User: The target is shikimate kinase from Bacillota.

Target sequence: MNLILCGMMGAGKTTIGIKIAELTGRRWYDTDGLIVDKHGKISDIFEYYGEAHFRKLETDIVKDLAKKDGLVISTGGGLVLKKENNEVLQKNGKIVFLRATLDTLSKRLKVDGERPLLQTSTESIRDRLARLLAERSPIYEHVADYIVDVDGKTPEEIAKEIVQLTNNVCGFEG

Starting binder: SEELRERIAEISERYFVMFLEMQESYLNRHGLGAYAEGGEEEIEAIEEELAEKLNRARERELAALQ

Modelled complex:
């Protein structure tokens, strides 16, 4: 049984995934990391080939990972929004949604300060993030087998909570 | 036209979302992710390079509409 972490950018999927792997002795993979290792910088992929190609590469990685068992998989923020990816992953995996508040995400993404990043709207970066969160949260909640709130907890506490919640289906030692 | 303005807004929002996703990915690969402290100068440099590449891609896509 694979364990898949999903959630908004800034939720801590990578740090928490690594911690779960350390606690359980399982192999850990990061989908964005695998794309970089195989295909190069994701920014170059977007620049030269576009988003649709990146999402195709995500699906290719998902299909390869789903052939394996006993993994901890940290996913890119948009990966589980594609139904095909969820169906493939859930054949032999459980999805854990790392749920975070807007305040937690804003602080971790450092969007509360003034930044001239992608000035494509008069709307504040925080308000755009709030809209994205509202759009994505129902999807993450729908696809997830487990929901874990991350606010105010250490990555160690969250990882232990996930291991405890999933022990009966993943068969961790103990 | 209204249709063109809607398409421009849609494309621009898509690149904003991609920026946020890639920012997290890049920061994690440099040990500067969600639970890390410090590294503000390095974070700013990573974000600036990412924003420049994505803005170029966005501008090309917008130019193709017109």
């Amino acid at each position: 049984m694979n364990l898949i972490l999903c959630g908004m950018m800034g939720a801590g999927k990578t740090t928490i995934g690594i911690k779960i792997a350390e606690l359980t002795g399982r192999r850990w993979y990061d989908t964005d990391g695998l794309i970089v290792d195989k295909h190069g910088k994701i920014s170059d992929i977007f620049e030269y080939y576009g988003e649709a190609h990146f999402r195709k590469l995500e699906t290719d990685i998902v299909k390869d990972l789903a052939k394996k068992d006993g993994l901890v998989i940290s996913t890119g923020g948009g990966l589980v929004l594609k139904k095909e990816n969820n169906e493939v992953l859930q054949k032999n995996g459980k999805i854990v949604f790392l749920r975070a508040t807007l305040d937690t995400l804003s602080k971790r993404l450092k969007v509360d300060g003034e930044r001239p990043l992608l000035q494509t709207s008069t709307e504040s970066i925080r308000d755009r993030l709030a809209r994205l969160l509202a759009e994505r949260s129902p999807i993450y909640e729908h696809v997830a087998d487990y929901i874990v709130d991350v606010d105010g907890k250490t990555p160690e506490e969250i990882a232990k909570e996930i291991v405890q919640l999933t022990n009966n289906v993943c068969g961790f030692e103990g | 036209s209204e249709e063109l303005r809607e398409r421009i807004a849609e494309i621009s929002e898509r690149y904003f979302v991609m920026f946020l996703e890639m920012q997290e990915s890049y920061l994690n690969r440099h040990g500067l992710g969600a639970y890390a402290e410090g590294g503000e100068e390095e974070i700013e440099a990573i974000e600036e390079e990412l924003a420049e590449k994505l803005n170029r891609a966005r501008e090309r896509e917008l130019a193709a509409l017109q």

Advisor: None of the binders discussed here has been made or tested, so every structure and every effect on binding is a prediction.

User: If Ala34Glu + Lys53Ser were made, would you expect a stronger or weaker binder?

Advisor: Neither; predicted binding is comparable to the start. In the binder's loop, Glu34 keeps alanine's contact with target Arg108 and adds a hydrogen bond to the backbone of target Gly12. In the second helix, Ser53 gives up a salt bridge to target Asp44 and contact with Ser43, but escapes the like charge of target Lys41 and hydrogen-bonds to target Glu47. Gains and losses may cancel. The starting binder remains the parent sequence.

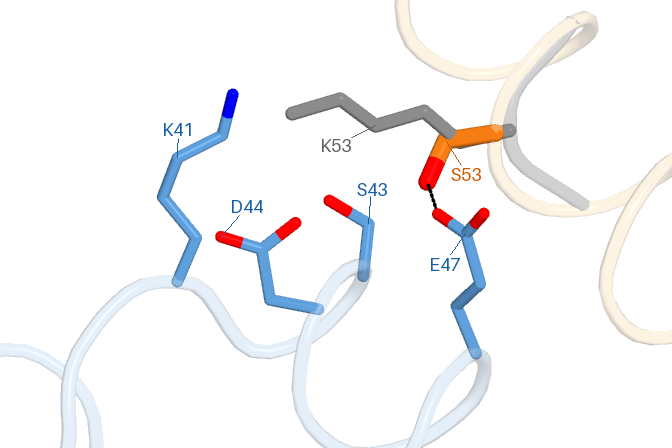
Lys53Ser is shown with the old side chain in gray, the new one in orange, and target Lys41, Ser43, Asp44 and Glu47 in blue. These views use one predicted model apiece and draw its polar contacts as dashes; the text goes by what most predictions agree on, which may be fewer bonds.

User: Briefly: Arg60Asn and binding?

Advisor: No predicted effect. Arg60, late in the binder's second helix, hydrogen-bonds to the backbone of target Glu47. The shorter asparagine finds no lasting partner, which suggests that this bond contributes little.

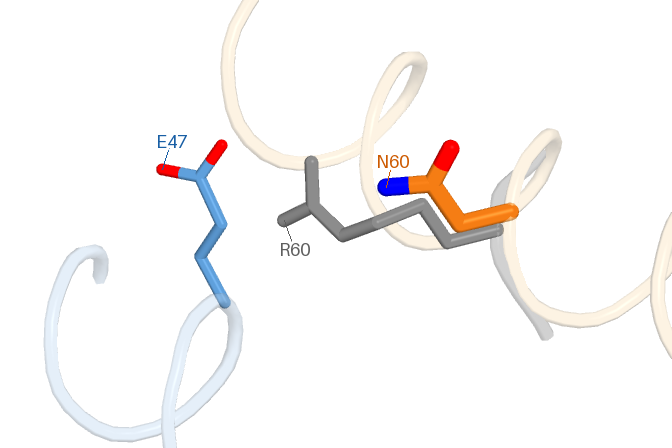
Arg60Asn is shown with target Glu47.

User: Say we engineered Glu13Asp into the binder. Gain, loss, or no real change in binding?

Advisor: No real change is predicted. On the first helix, aspartate keeps both of glutamate's salt bridges, to target Arg128 and Arg131, so either acid apparently has enough reach. Elsewhere, the backbone of binder Gly33 gains a hydrogen bond to target Lys110.

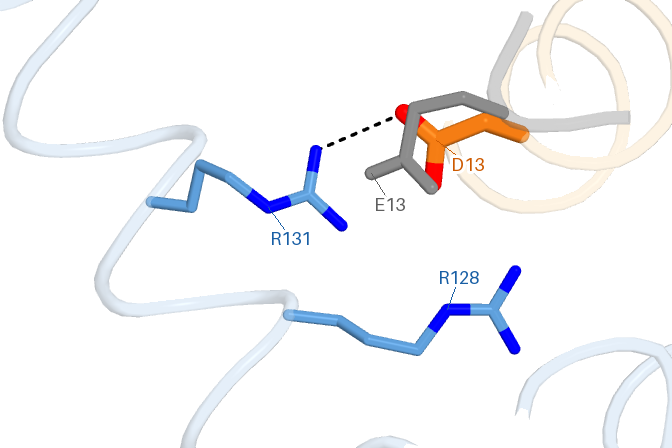
Glu13Asp is shown with target Arg128 and Arg131.

User: Would Phe19His + Arg29Leu make a stronger or weaker binder?

Advisor: Neither; the computed binding is much as before. Both sit on the first helix. Phe19 lies against target Leu117 and Leu118, while histidine keeps only Leu118. Leu29 loses arginine's salt bridge to target Asp37 and just grazes Gly33 and Val36. New contacts may compensate: binder Leu20 meets target Leu118, and binder Gln23 hydrogen-bonds to target Arg115.

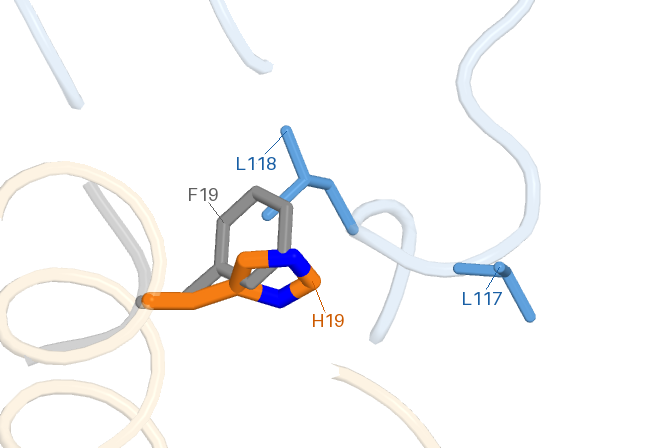
Phe19His is shown with target Leu117 and Leu118.

User: What about Glu21Gly + Tyr35Met and binding?

Advisor: The pair impairs predicted binding. Glu21, on the binder's first helix, forms salt bridges with target Arg55 and Arg136, hydrogen-bonds to the Gly78 backbone and rests against Met9 and Gly77. Glycine leaves only a faint touch on Met9. In the binder's loop, Tyr35 sits against target Thr15, Arg108 and Pro155 and hydrogen-bonds to Arg108, whereas methionine holds none of these. Either loss could explain the result.

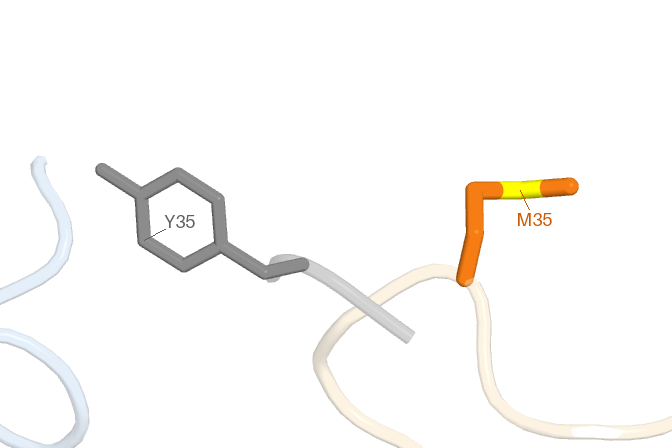
Tyr35Met is shown with the old binder laid onto the new pose and no target residue near enough to draw.

User: Suppose we put in Arg60Tyr. Gain, loss, or no real change?

Advisor: No real change in modelled binding. Like asparagine, tyrosine drops the hydrogen bond to the backbone of target Glu47 without replacing it, again suggesting that the bond is dispensable. Binder Met22 also picks up contact with target Ser43.

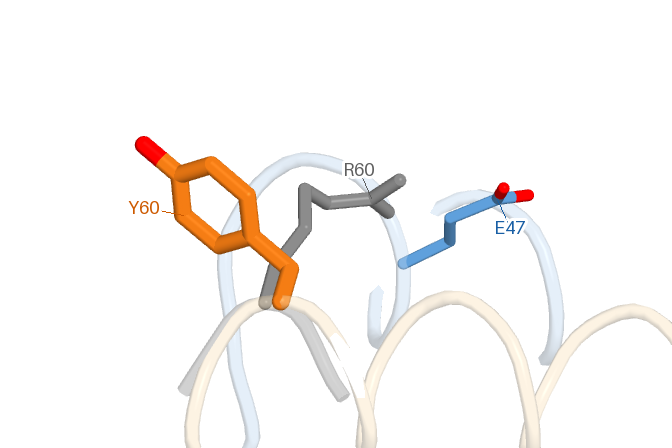
Arg60Tyr is shown with target Glu47.

User: With Arg14Gly + Glu24Tyr, would you call the binder stronger or weaker?

Advisor: Weaker, by prediction. Both changes remove a salt bridge from the first helix: Arg14 pairs with target Glu51, and Glu24 with target Lys13. Tyr24 also loses a hydrogen bond to the backbone of target Gly10, lying instead against Met9, Gly10 and Leu109. Glycine may loosen the helix as well, but this variant cannot separate the causes.

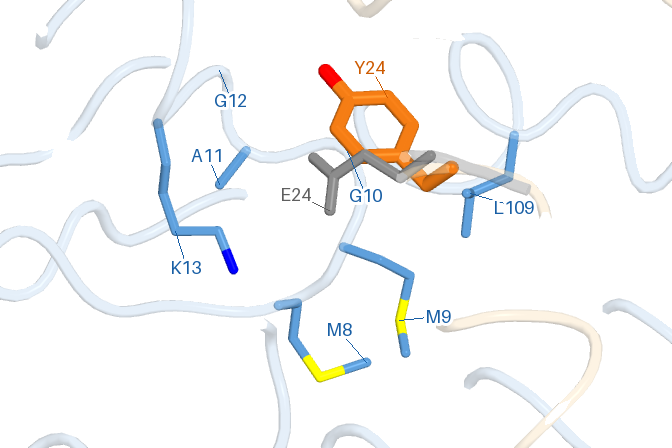
Glu24Tyr is shown with target Met8 through Lys13 and Leu109.

User: Briefly: Glu49Asp and binding?

Advisor: No effect is expected. The shorter acid on the second helix loses the salt bridge to target Lys41, so that pairing seems to add little.

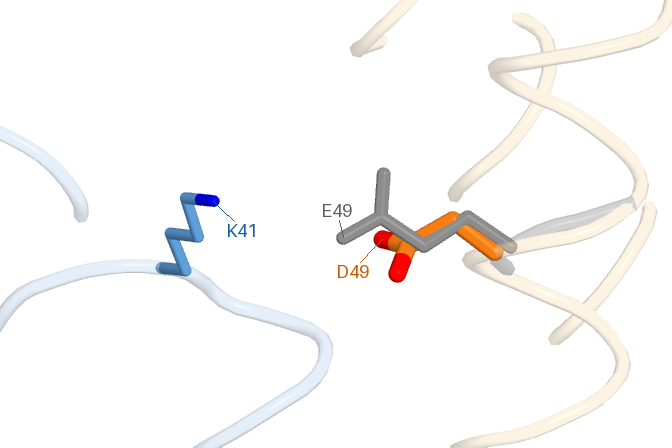
Glu49Asp is shown with target Lys41.

User: Say we introduced Met22Ala. Gain, loss, or no real change?

Advisor: A large predicted gain. Met22, on the first helix, presses against target Ile42, Phe46 and Phe54, while alanine sits against Ser43 and Phe46. Binder Tyr26 loses its hydrogen bonds to target Ser43, binder Lys53 stops packing there, and binder Glu13 and Glu24 come near like charges. These contacts do not explain the gain, though methionine may simply be too bulky for the space. This variant becomes the parent sequence.

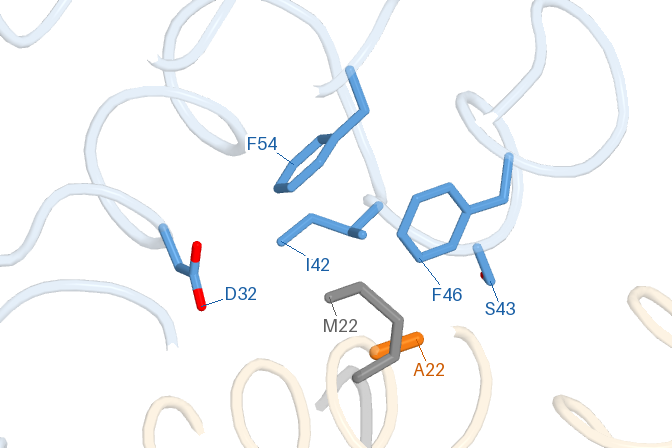
Met22Ala is shown with target Asp32, Ile42, Ser43, Phe46 and Phe54.

User: If Glu24Met were made, would the result be stronger or weaker?

Advisor: Neither; it is predicted to match the parent sequence. Methionine gives up the salt bridge to target Lys13 and the bond to the Gly10 backbone, but fits against Met9, Gly10 and Leu109 and removes a negative charge near target Asp32. The acid appears optional, so the earlier loss with Arg14Gly + Glu24Tyr may owe more to the glycine or to tyrosine's bulk.

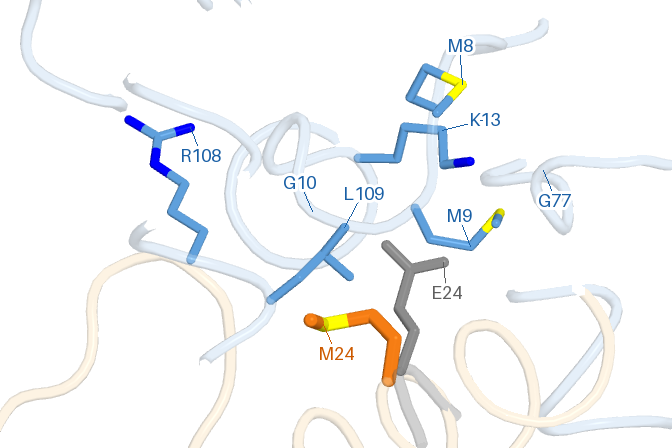
Glu24Met is shown with target residues including Met9, Gly10, Lys13 and Leu109.

User: What does Tyr26Glu do to binding?

Advisor: It improves predicted binding. In the parent sequence, Tyr26 on the first helix only brushes target Lys41, whereas glutamate settles against it. An acid plausibly suits this positive neighbor, although no salt bridge appears. Binder Lys53 regains its packing with target Ser43, while binder Arg14 loses its packing with target Glu51. Tyr26Glu is carried forward.

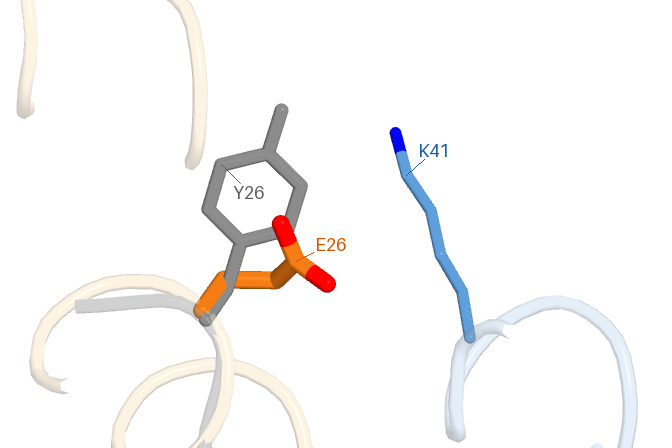
Tyr26Glu is shown with target Lys41.

User: Say we engineered in Glu13Ser + Leu50Phe. Gain, loss, or no real change?

Advisor: A predicted loss. Ser13 forfeits the salt bridges to target Arg128 and Arg131. On the second helix, Phe50 makes fuller contact with target Ser43 than leucine does, but binder Lys53 loses its hydrogen bond to that serine. Since aspartate is tolerated at position 13, the missing charge is a reasonable suspect, though the large ring at 50 could also be responsible.

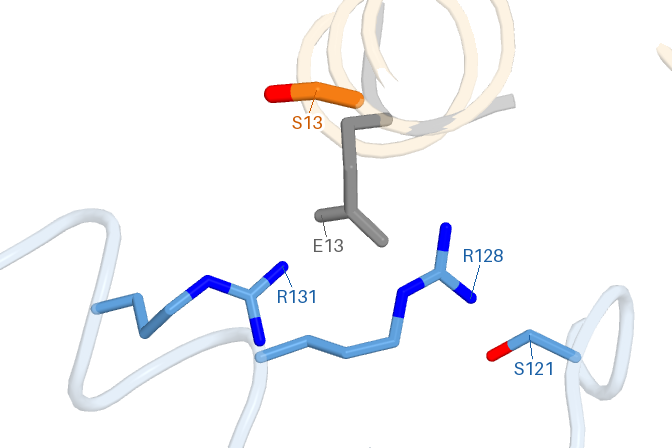
Glu13Ser is shown with target Ser121, Arg128 and Arg131.

User: Would Glu47Ala + Leu50Ile give a stronger or weaker binder?

Advisor: Stronger, as modelled. On the binder's second helix, Ala47 trades a salt bridge to target Arg115 for a glancing contact, while Ile50 rests against target Ser43, which leucine hardly reaches. On its first helix, Arg14, Phe16 and Phe19 gain packing with target Glu51, Leu118 and Leu117, respectively. The helices may seat better overall, but neither change can be credited alone. Both join the parent sequence.

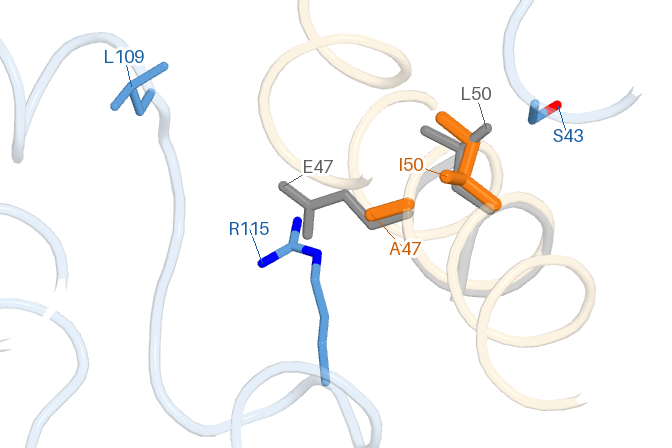
Glu47Ala + Leu50Ile is shown with target Ser43, Leu109 and Arg115.

User: Briefly: Glu24Asp + Tyr35Phe and binding?

Advisor: No computed effect. Asp24 keeps its contacts with target Met9 and the Gly10 backbone but loses the Lys13 salt bridge. Phe35 cannot hydrogen-bond to target Arg108, yet still lies against Gly12, Thr15, Ile16, Arg108 and Pro155, and adds Ile158. The ring seems to matter more than its hydroxyl.

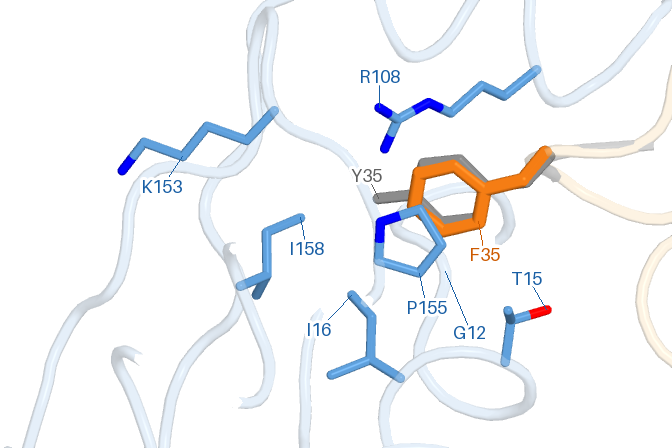
Tyr35Phe is shown with target residues including Thr15, Arg108, Pro155 and Ile158.

User: Suppose we made Leu20Pro + Arg56Glu. Gain, loss, or no real change?

Advisor: A large predicted loss. Pro20 loses leucine's contact with target Met9, and reversing the charge at 56, on the second helix, breaks a salt bridge to target Glu47. The binder shifts, and its Phe16 loses contact with target Leu118 and Ile125. Proline lacks the backbone hydrogen that a helix relies on, so it probably distorts the first helix, though the charge reversal may contribute.

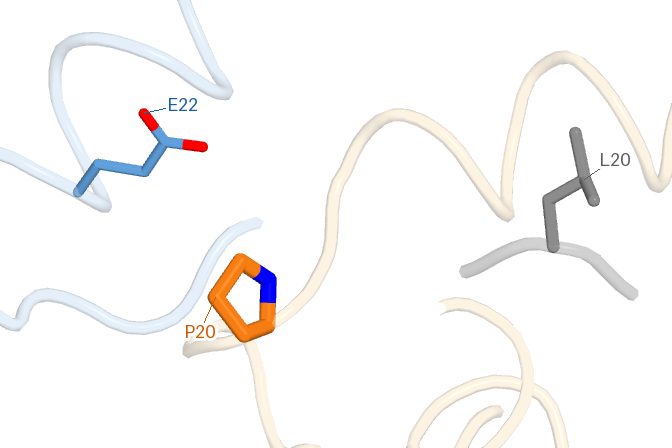
Leu20Pro is shown with target Glu22 and the old binder laid onto the new pose.

User: If Glu26Asp were made, would you call the binder stronger or weaker?

Advisor: Neither; predicted binding is comparable. Aspartate only skims target Lys41, much as tyrosine does, yet performs like glutamate. Negative charge or smaller size may therefore count for more here than close contact.

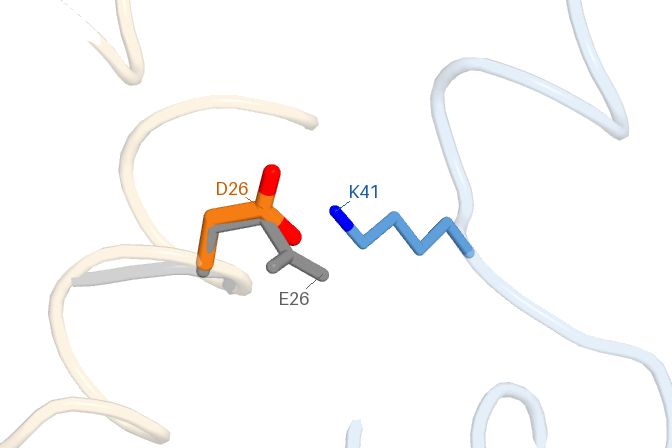
Glu26Asp is shown with target Lys41.

User: How does Arg29Glu affect binding?

Advisor: It has no predicted effect. Glutamate loses the salt bridge to target Asp37 and the hydrogen bond to the Gly33 backbone, keeping only slight contact with Gly33 and Val36. Binder Glu49 also loses its bridge to target Lys41. As with the leucine variant, Arg29 looks less important than its contacts imply.

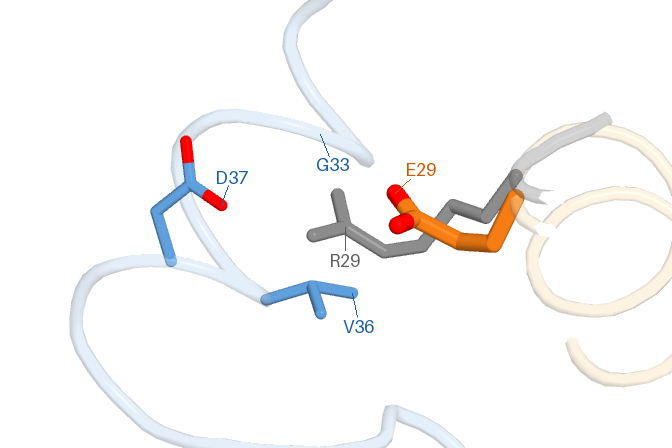
Arg29Glu is shown with target Gly33, Val36 and Asp37.

User: Say we introduced Asn28Asp + Tyr35Phe. Gain, loss, or no real change?

Advisor: No real change is expected. Near the end of the first helix, Asp28 preserves asparagine's hydrogen bond to target Thr14, although it brings a like charge near target Asp30. Phe35 again keeps the ring's packing, and the backbone of binder Ala36 gains a hydrogen bond to target Lys110.

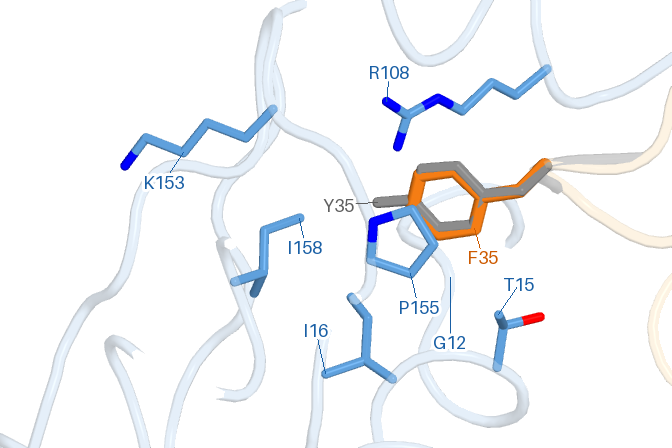
Tyr35Phe is shown with target residues including Gly12, Thr15, Ile16, Arg108 and Pro155.

User: Would Gln23Tyr + Arg58Leu make the binder stronger or weaker?

Advisor: Neither, according to the prediction. On the first helix, Tyr23 retains glutamine's hydrogen bond to the backbone of target Leu109 and adds packing with Leu109 and Val111. On the second, Leu58 loses arginine's contacts with target Leu117 and Thr120, and binder Phe19 also parts from target Leu118. These effects may offset one another, and the parent sequence stays as it is.

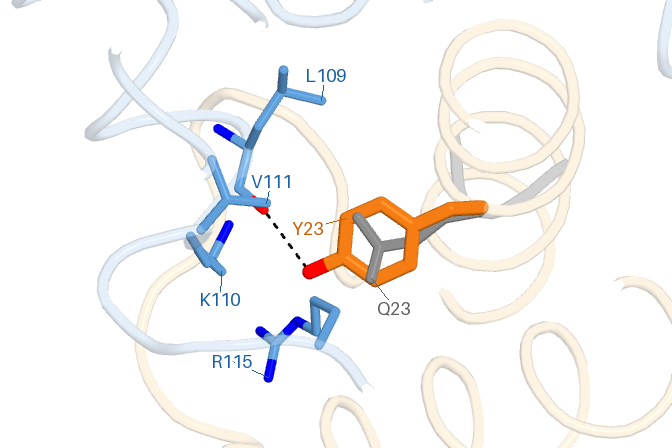
Gln23Tyr is shown with target Leu109, Lys110, Val111 and Arg115.

User: Which design comes out best overall?

Advisor: The one carrying Met22Ala + Tyr26Glu + Glu47Ala + Leu50Ile. It is predicted to bind far better than the start, and its interface is modelled with confidence.

Final binder: SEELRERIAEISERYFVMFLEAQESELNRHGLGAYAEGGEEEIEAIAEEIAEKLNRARERELAALQ

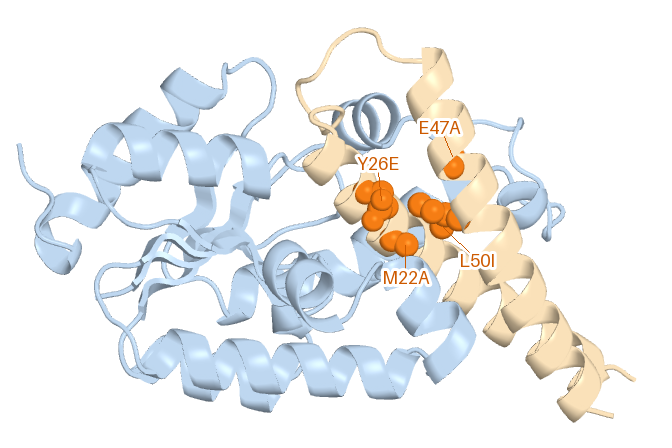
The whole final complex is shown with the target in pale blue, the binder in pale orange and the side chains that differ from the start as orange spheres.

User: What does this target want from a binder?

Advisor: The predictions favor a first helix that combines nonpolar packing with well-placed charges. Binder Phe16 and Phe19 cover the target's patch around Leu117, Leu118 and Ile125, while binder Met18 and Leu20 meet target Phe46 and Met9. Acids at binder positions 13 and 21 face pairs of target arginines, binder Arg14 pairs with target Glu51, and an aromatic ring at loop position 35 lies among target Thr15, Arg108 and Pro155.

The clearest predicted preferences are for a small side chain at binder position 22, beside target Ser43 and Phe46, and an acid at 26, near target Lys41. Alanine at 47 and isoleucine at 50 are favored as a pair. Binder positions 29, 49 and 60 tolerate losing their polar contacts, and 24 accepts methionine or aspartate.

The predictions disfavor methionine at 22, proline or glycine within the first helix, and removal of the acids at 13 and 21 or the ring at 35. Apart from position 22, those cautions rest on paired changes, so the cost of each alone is uncertain.